# Side-chain replacements in a nanobody against a DUF5615 protein

The target is a bacterial DUF5615 domain-containing protein.

Target sequence: MKILFDQGTPVPLRLALSGHDVATAAELGWSRLSNGELIAAAETSGFECMITTDQNLKYQQNLTQRKVAIVVLLSASWPRIRAHCETVLAAVESTPAGGYREVPIGQASR

Starting nanobody, numbered sequentially along its chain: DVQLVESGGGLVQPGGSLRLSCAASGFTFSRASMSWFRQAPGKEREFIGAINTSGDSTYYADSEKGRFTISRDNSKNTLYLQMNSLRPEDTAVYYCAAAEFTGRRRHRLLVYWGQGTLVTVSS

In silico complex, binder last:
Amino acid sequence: MKILFDQGTPVPLRLALSGHDVATAAELGWSRLSNGELIAAAETSGFECMITTDQNLKYQQNLTQRKVAIVVLLSASWPRIRAHCETVLAAVESTPAGGYREVPIGQASR
Amino acid sequence: DVQLVESGGGLVQPGGSLRLSCAASGFTFSRASMSWFRQAPGKEREFIGAINTSGDSTYYADSEKGRFTISRDNSKNTLYLQMNSLRPEDTAVYYCAAAEFTGRRRHRLLVYWGQGTLVTVSS
């Protein structure tokens, strides 16, 4: 699966998604795009999923007509996300094209 | 060896037009999405727009909608940027970029950048 990370998504998360093709907005030169621009660029470039930590995205964007699956992590904290990478991976793999899913992130382990 | 070589830059007067080309080699051009960027002196690199692998879908950044047109010719391995109604603020080095996913383990985006072509808009 071709996966895009927005600027707010911790880059180290890509190691937990090693079975997928991951790119960051920074690698593509898209760091300054708005959410609407980023989603449109991702669709044009053939991305299948976008991971974001922006919990306001669904209030800002009409997601019902998008082709890109959107997975929202409900924390931007890498230590907390790191402790729950299997949950993130499962969400990415289970969200269909054009789907929208929010992923609760619990406490950091220990 | 992957190469992206931009050409067609130069000096043009305000209100003029210019067509840039990006010649690609060393990879399967028809499997890569392509993008144009520019960087003015002292500024960060700015996204202009993108085009899908077949060339039938484009996206343009909102700031320059309507003046620039991106196209590609997969038979010639070439990406184009048509720029119209040029203004002094369009003075920049223009870069093409290619993004290709390999579908392999380690799942790296393969991103290739050209060296750039200078466009100067001045009277």

All structures and binding effects here are computed, not measured, and may be mistaken.

## Round 1

Q: What happens when R104G removes a long, positive side chain from the binder's CDR3 loop?

A: Predicted affinity is higher, and this variant becomes the reference, the design that later replacements build on and are compared with. Neither residue at 104 holds a steady contact, so any effect is probably indirect, perhaps through glycine's flexibility. Elsewhere, binder Glu44 now packs against target Arg32 and binder Phe101 against target Ser45, although binder Arg108 comes near the similarly charged target Arg14.

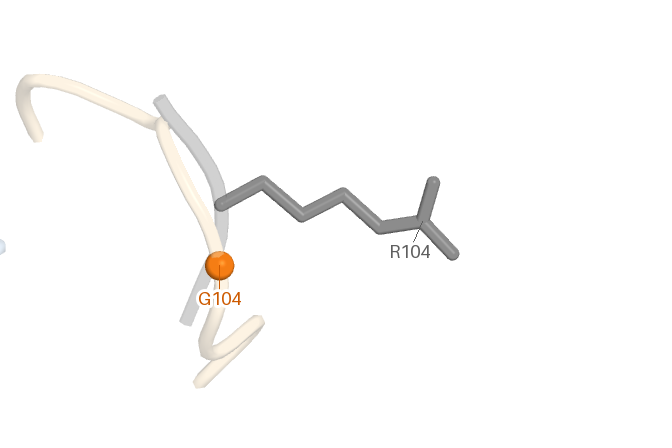
R104G, with the old side chain gray and the new residue orange; target residues, blue in these close-ups, are too distant to be drawn here. Only one of the repeated predictions is pictured each time, with dashes for its possible hydrogen bonds; the text follows the consensus of the predictions, so the two can differ.

## Round 2

Q: How does the binder respond to a rigid proline in CDR1, through S33P?

A: The replacement is predicted to be tolerated, with no real gain, so the reference stands. Proline rests against target Ser45 just as serine does. That contact apparently does not require the binder's hydroxyl group.

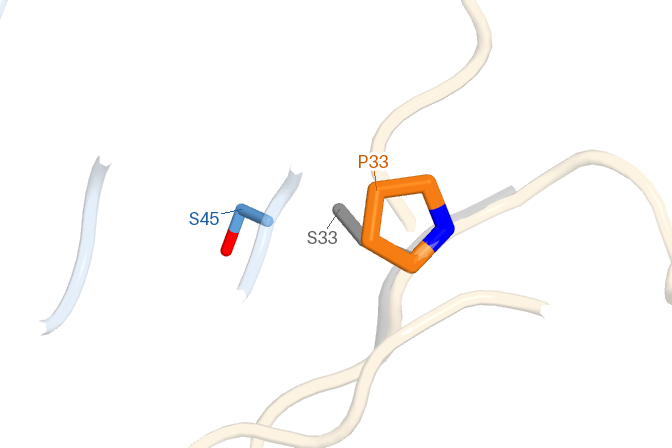
S33P beside target Ser45.

## Round 3

Q: What about S33H+R108M, which puts a ring in CDR1 and removes a charge from CDR3?

A: The modelled interaction gets much weaker, and the pair is dropped. His33 keeps the packing against target Ser45 and hydrogen-bonds to its backbone. Arg108 lay against target Arg14 and formed a salt bridge with target Glu27, whereas Met108 has no lasting partner.

The pose also shifts. Among other changes, binder Leu109 loses its backbone hydrogen bond with target Val22, and binder Phe101 trades target Ser45 for Asp21 and Val22. Either histidine's bulk or the lost salt bridge could be responsible.

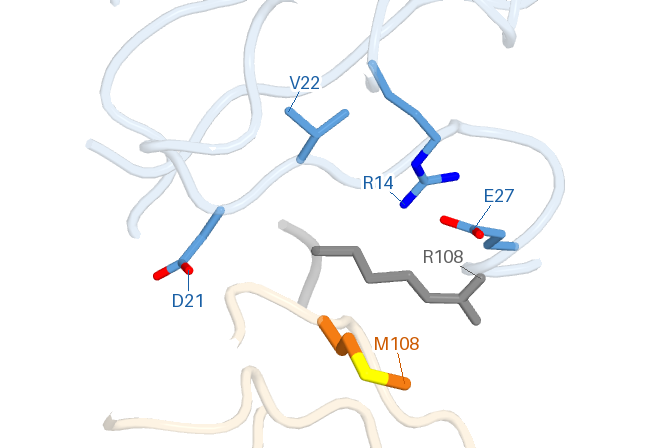
R108M with target Arg14, Asp21, Val22 and Glu27.

## Round 4

Q: A99I enlarges a hydrophobic side chain at the start of CDR3. What follows?

A: It is predicted to be advantageous and joins R104G in the reference. Ala99 only grazes target Leu28, while Ile99 packs against both that helix residue and target Trp30. The larger side chain plausibly covers a nonpolar patch that alanine cannot reach. Other contacts adjust too: the binder's framework Phe47 gains target Ala41, while the packing gained in round 1 disappears.

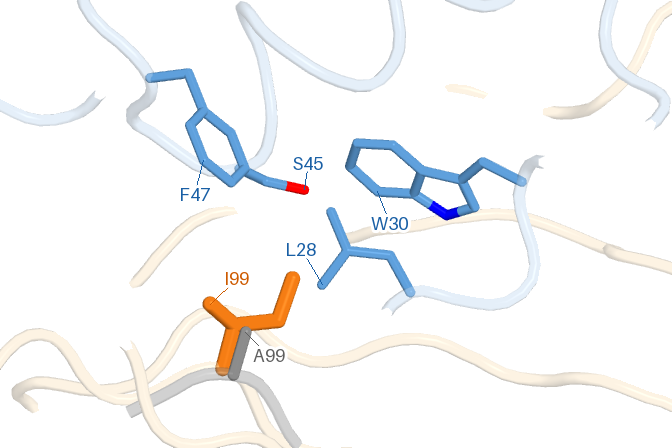
A99I among target Leu28, Trp30, Ser45 and Phe47.

## Round 5

Q: Does it matter if R108S turns a CDR3 arginine into a small, neutral residue?

A: Predicted affinity is about the same, and Arg108 stays. In this reference the arginine sits near the positive target Arg14. Serine removes that pairing of like charges but only brushes target Arg14, Asp21 and Val22. Neither side chain seems to contribute much in this setting.

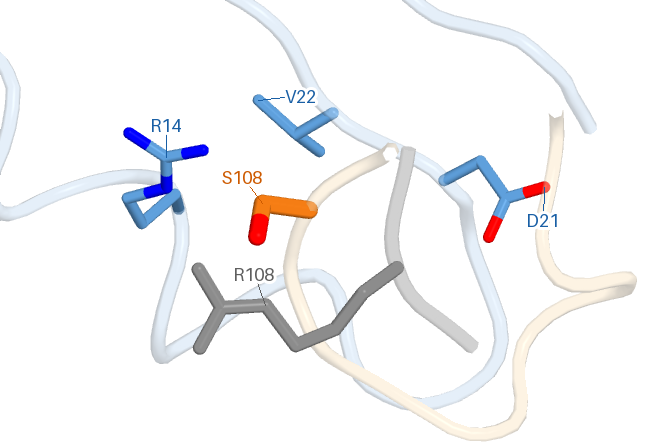
R108S near target Arg14, Asp21 and Val22.

## Round 6

Q: Y59K+F101D exchanges aromatic residues in CDR2 and CDR3 for charged ones. How does the design fare?

A: It is far inferior by the score and is set aside. In the reference, Tyr59 lies along a target helix at Glu37, Ala40, Ala41 and Thr44, and Phe101 meets target Lys2, Asp21 and Phe47. The variant cannot be placed reliably on the target, so its contacts are unknown. Losing broad ring surfaces is a likely cause, and Asp101 might be repelled by target Asp21, but this round cannot separate the two replacements.

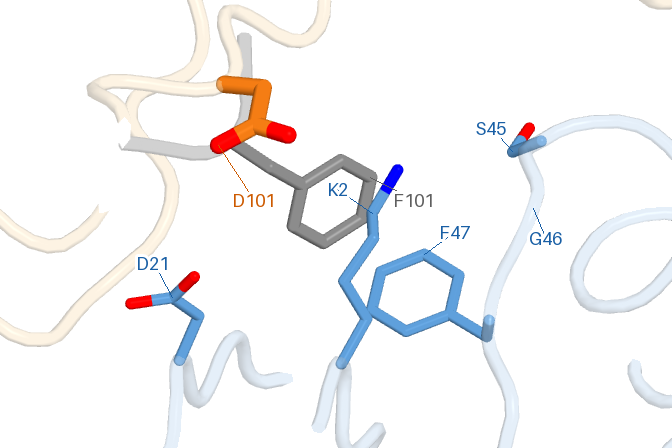
F101D with target Lys2, Asp21, Ser45, Gly46 and Phe47.

## Round 7

Q: What does H107N, one polar CDR3 residue for another, do?

A: The modelled interaction holds about level, leaving the reference as it is. His107 hydrogen-bonds to the backbone of target Gly19, and Asn107 bonds to the backbone of target Arg14 instead. It looks like an even trade.

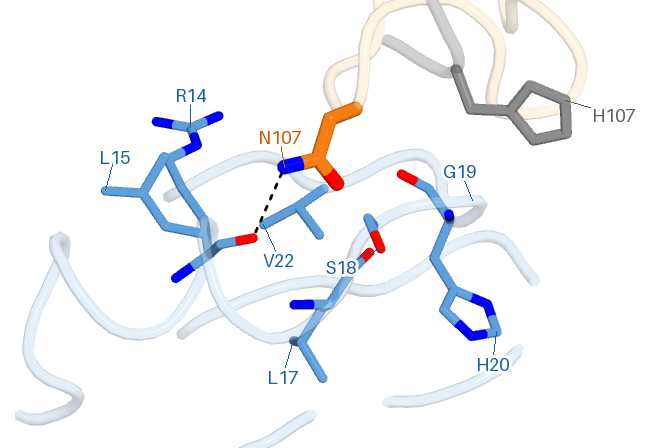
H107N with target Arg14, Leu15, Leu17, Ser18, Gly19, His20 and Val22.

## Round 8

Q: Back in CDR1, what is the effect of removing a hydroxyl with S33A?

A: By the score it is neither superior nor inferior, so Ser33 is retained. In the current reference, serine hydrogen-bonds to the backbone of target Ser45. Alanine gives up that bond but keeps the packing, with a few contacts rearranged elsewhere. Together with the proline result, this suggests that a compact residue is enough here.

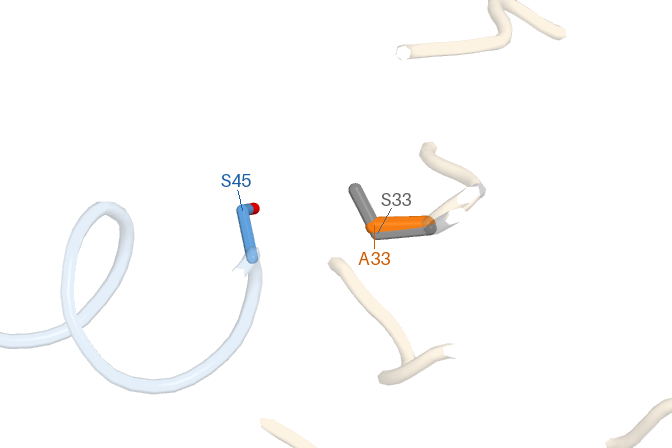
S33A next to target Ser45.

## Round 9

Q: H107G+L109D removes one CDR3 side chain and makes another acidic. Where does that leave the design?

A: The modelled interaction gets stronger, and both replacements enter the reference. His107's bond to target Gly19 is gone, as is Leu109's packing against target Ala23 and Phe47, and neither new residue keeps a steady contact. However, binder Leu110 now settles against target Asp21 and Val22. The loop may have rearranged to suit this target strand, though neither replacement can be credited alone.

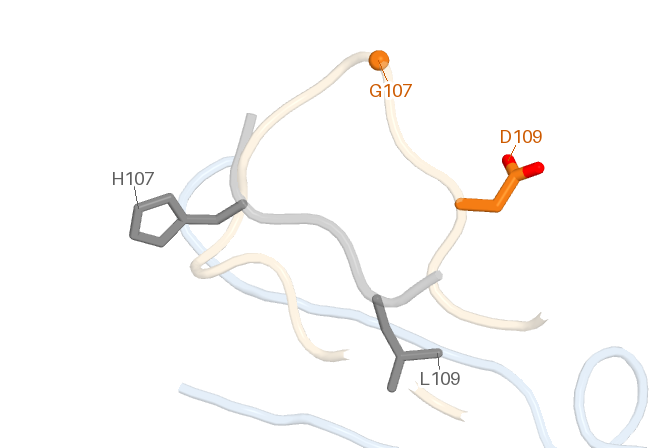
H107G+L109D, with the previous binder laid onto the new pose and no target residue near enough to draw.

## Round 10

Q: Suppose G103S+R105S places two serines in the middle of CDR3. What then?

A: Predicted affinity is much lower, and neither is kept. The backbone of Gly103 hydrogen-bonds to target Asp21, which Arg105 only skims. Neither serine engages the target consistently. Glycine allows backbone shapes that other residues resist, so its loss is a reasonable suspect, but the change at 105 may also count.

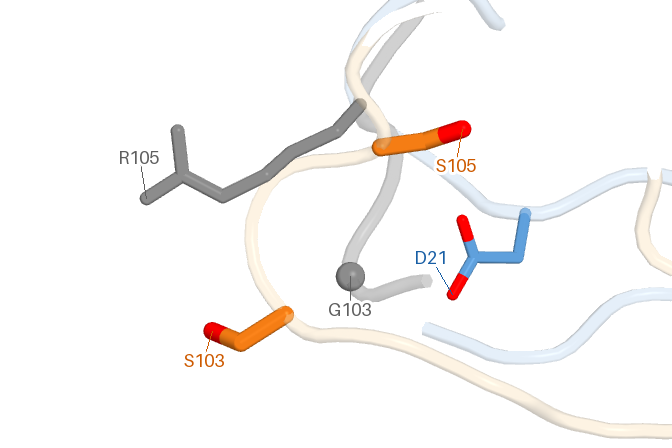
G103S+R105S beside target Asp21.

## Round 11

Q: L110V shortens a CDR3 side chain by one carbon. What does the prediction say?

A: The replacement is predicted to be severely damaging, so Leu110 remains. Leucine packs along the target strand at Asp21, Val22 and Ala23, while valine hardly reaches those residues. Both are hydrophobic, which suggests that length and shape are what matter here.

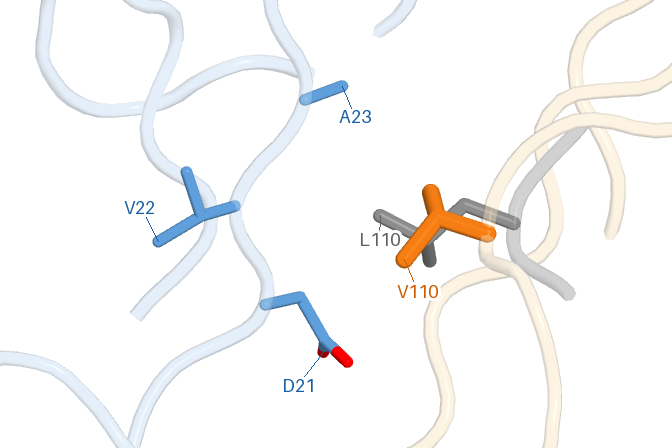
L110V at target Asp21, Val22 and Ala23.

## Round 12

Q: How does threonine, also branched near the backbone, compare with isoleucine when CDR3 receives I99T?

A: The modelled interaction becomes far weaker, and the reference is unchanged. Ile99 sits against target Leu28 and Trp30, but Thr99 makes only glancing contact with target Leu28 and Phe47. Threonine is shorter and carries a hydroxyl, and both features probably suit this nonpolar patch poorly.

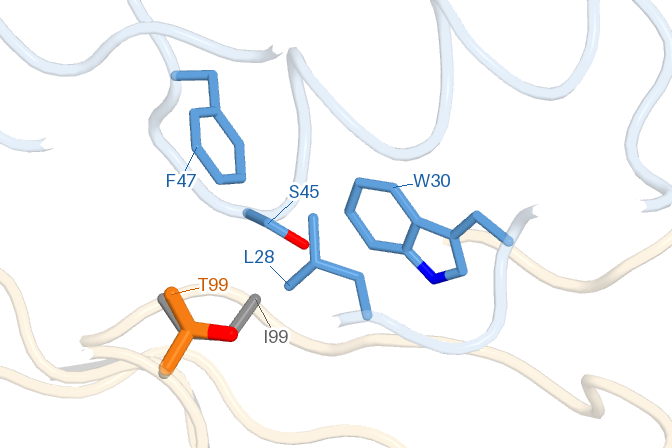
I99T among target Leu28, Trp30, Ser45 and Phe47.

## Round 13

Q: And I99M+G104N, which brings a flexible hydrophobic chain and a polar amide into CDR3?

A: This pair is greatly inferior by the score and is not carried forward. Met99 keeps target Leu28 but exchanges Trp30 for target Ser45 and Phe47. Gly104, whose backbone hydrogen-bonds to target Asp21 in the present reference, gives way to an asparagine with no stable contact. Binder Asp62 also stops packing against target Glu37. Since methionine still packs, a disturbed loop at 104 is a plausible explanation, but neither replacement is tested alone.

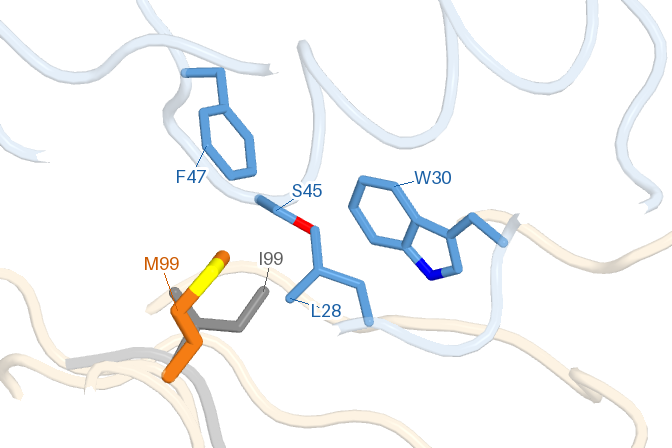
I99M with target Leu28, Trp30, Ser45 and Phe47.

## Round 14

Q: What comes of F101S, a small polar residue in place of a CDR3 ring?

A: Predicted affinity falls sharply, and Phe101 stays. Its ring contacts target Lys2, Asp21, Gly46 and Phe47, a spread that serine is unlikely to cover, and the variant yields no trustworthy pose. This single replacement points to Phe101 as an anchor. Its loss might have been enough to explain round 6, which leaves Tyr59's own contribution open.

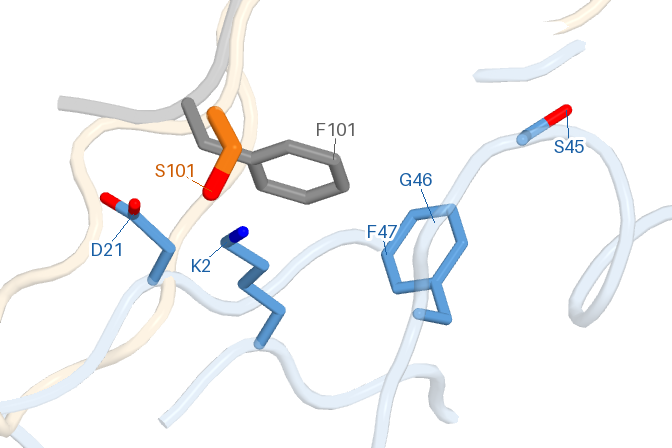
F101S laid onto the reference pose, with target Lys2, Asp21, Ser45, Gly46 and Phe47.

## Round 15

Q: I99L keeps the size of this CDR3 side chain and moves its branch. Does that make a difference?

A: Leucine is predicted to be tolerated but no better, so the reference keeps Ile99. Both pack against target Leu28, with leucine taking target Phe47 as a partner in place of Trp30. Set beside alanine and threonine, this suggests that sufficient hydrophobic bulk matters more than the exact branching.

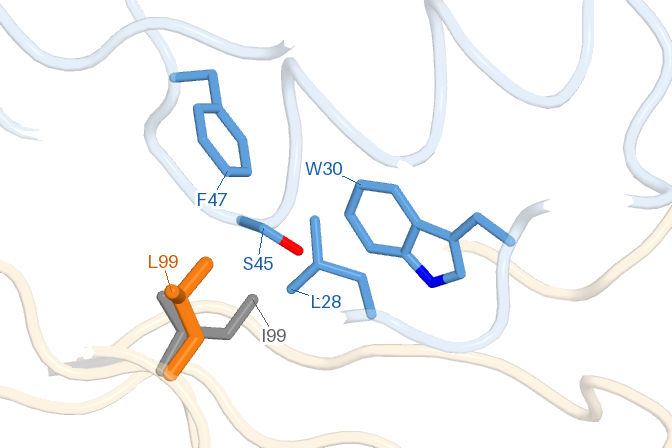
I99L near target Leu28, Trp30, Ser45 and Phe47.

## Round 16

Q: What is the result of lengthening a polar CDR2 side chain with T53Q?

A: Predicted affinity is essentially unchanged, and the replacement is not adopted. Thr53 has no regular partner on the target. Gln53 hydrogen-bonds to the backbone of target Ser45, and binder Asn52 gains packing against target Thr44. The cost of shedding water and ordering a flexible side chain may offset these contacts.

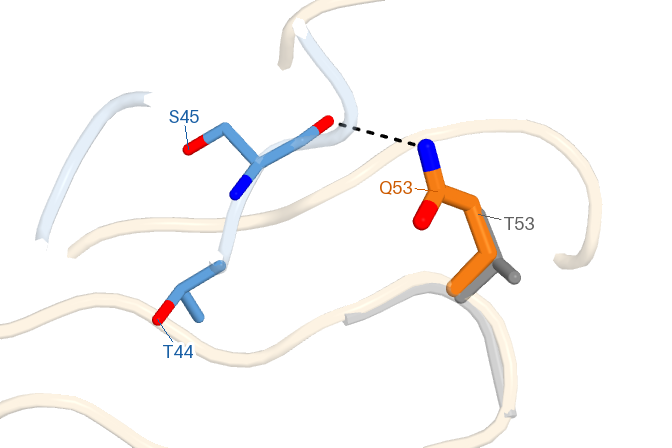
T53Q beside target Thr44 and Ser45.

## What the predictions favor

The best design overall is the reference from round 9. It carries A99I+R104G+H107G+L109D, and its predicted affinity is far higher than that of the start.

Final sequence: DVQLVESGGGLVQPGGSLRLSCAASGFTFSRASMSWFRQAPGKEREFIGAINTSGDSTYYADSEKGRFTISRDNSKNTLYLQMNSLRPEDTAVYYCAAIEFTGGRRGRDLVYWGQGTLVTVSS

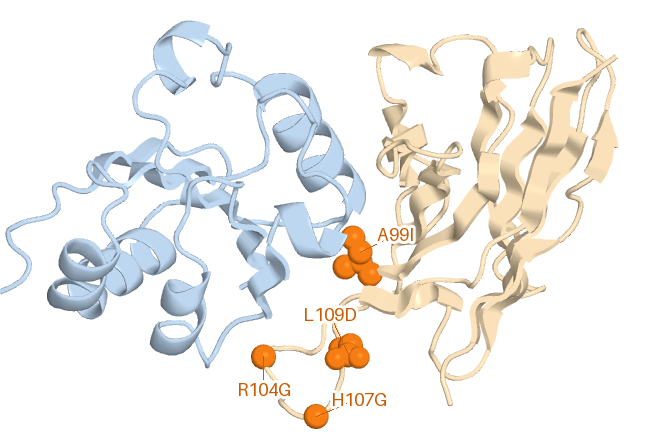
The whole final complex, with the target pale blue, the binder pale orange and the side chains that differ from the start as orange spheres.

In this confidently modelled interface, the clearest preferences lie in CDR3. The predictions favor isoleucine or leucine at binder position 99, against the patch around target Leu28. They favor phenylalanine at 101, against target Lys2, Asp21, Gly46 and Phe47, and leucine's reach at 110, along the target strand from Asp21 to Ala23. Glycines at 103 and 104 also appear worth keeping, since their backbones join binder Thr102 in hydrogen-bonding to target Asp21.

Outside CDR3, binder Tyr59 covers the target helix from Glu37 to Thr44. The binder's framework Phe37 and Phe47 meet target Trp30, its Trp113 meets target Leu28, and its Glu44 forms a salt bridge with target Arg32. None of these is replaced alone, so the case for keeping them rests mainly on their modelled contacts.

There is more freedom at binder position 33, where serine, alanine and proline fare alike, and the single replacements at 53, 107 and 108 change little. The predictions argue against shortening or adding polarity to the side chains at 99, 101 and 110 and, less certainly, against a bulky residue at 33 or side chains at 103 and 104.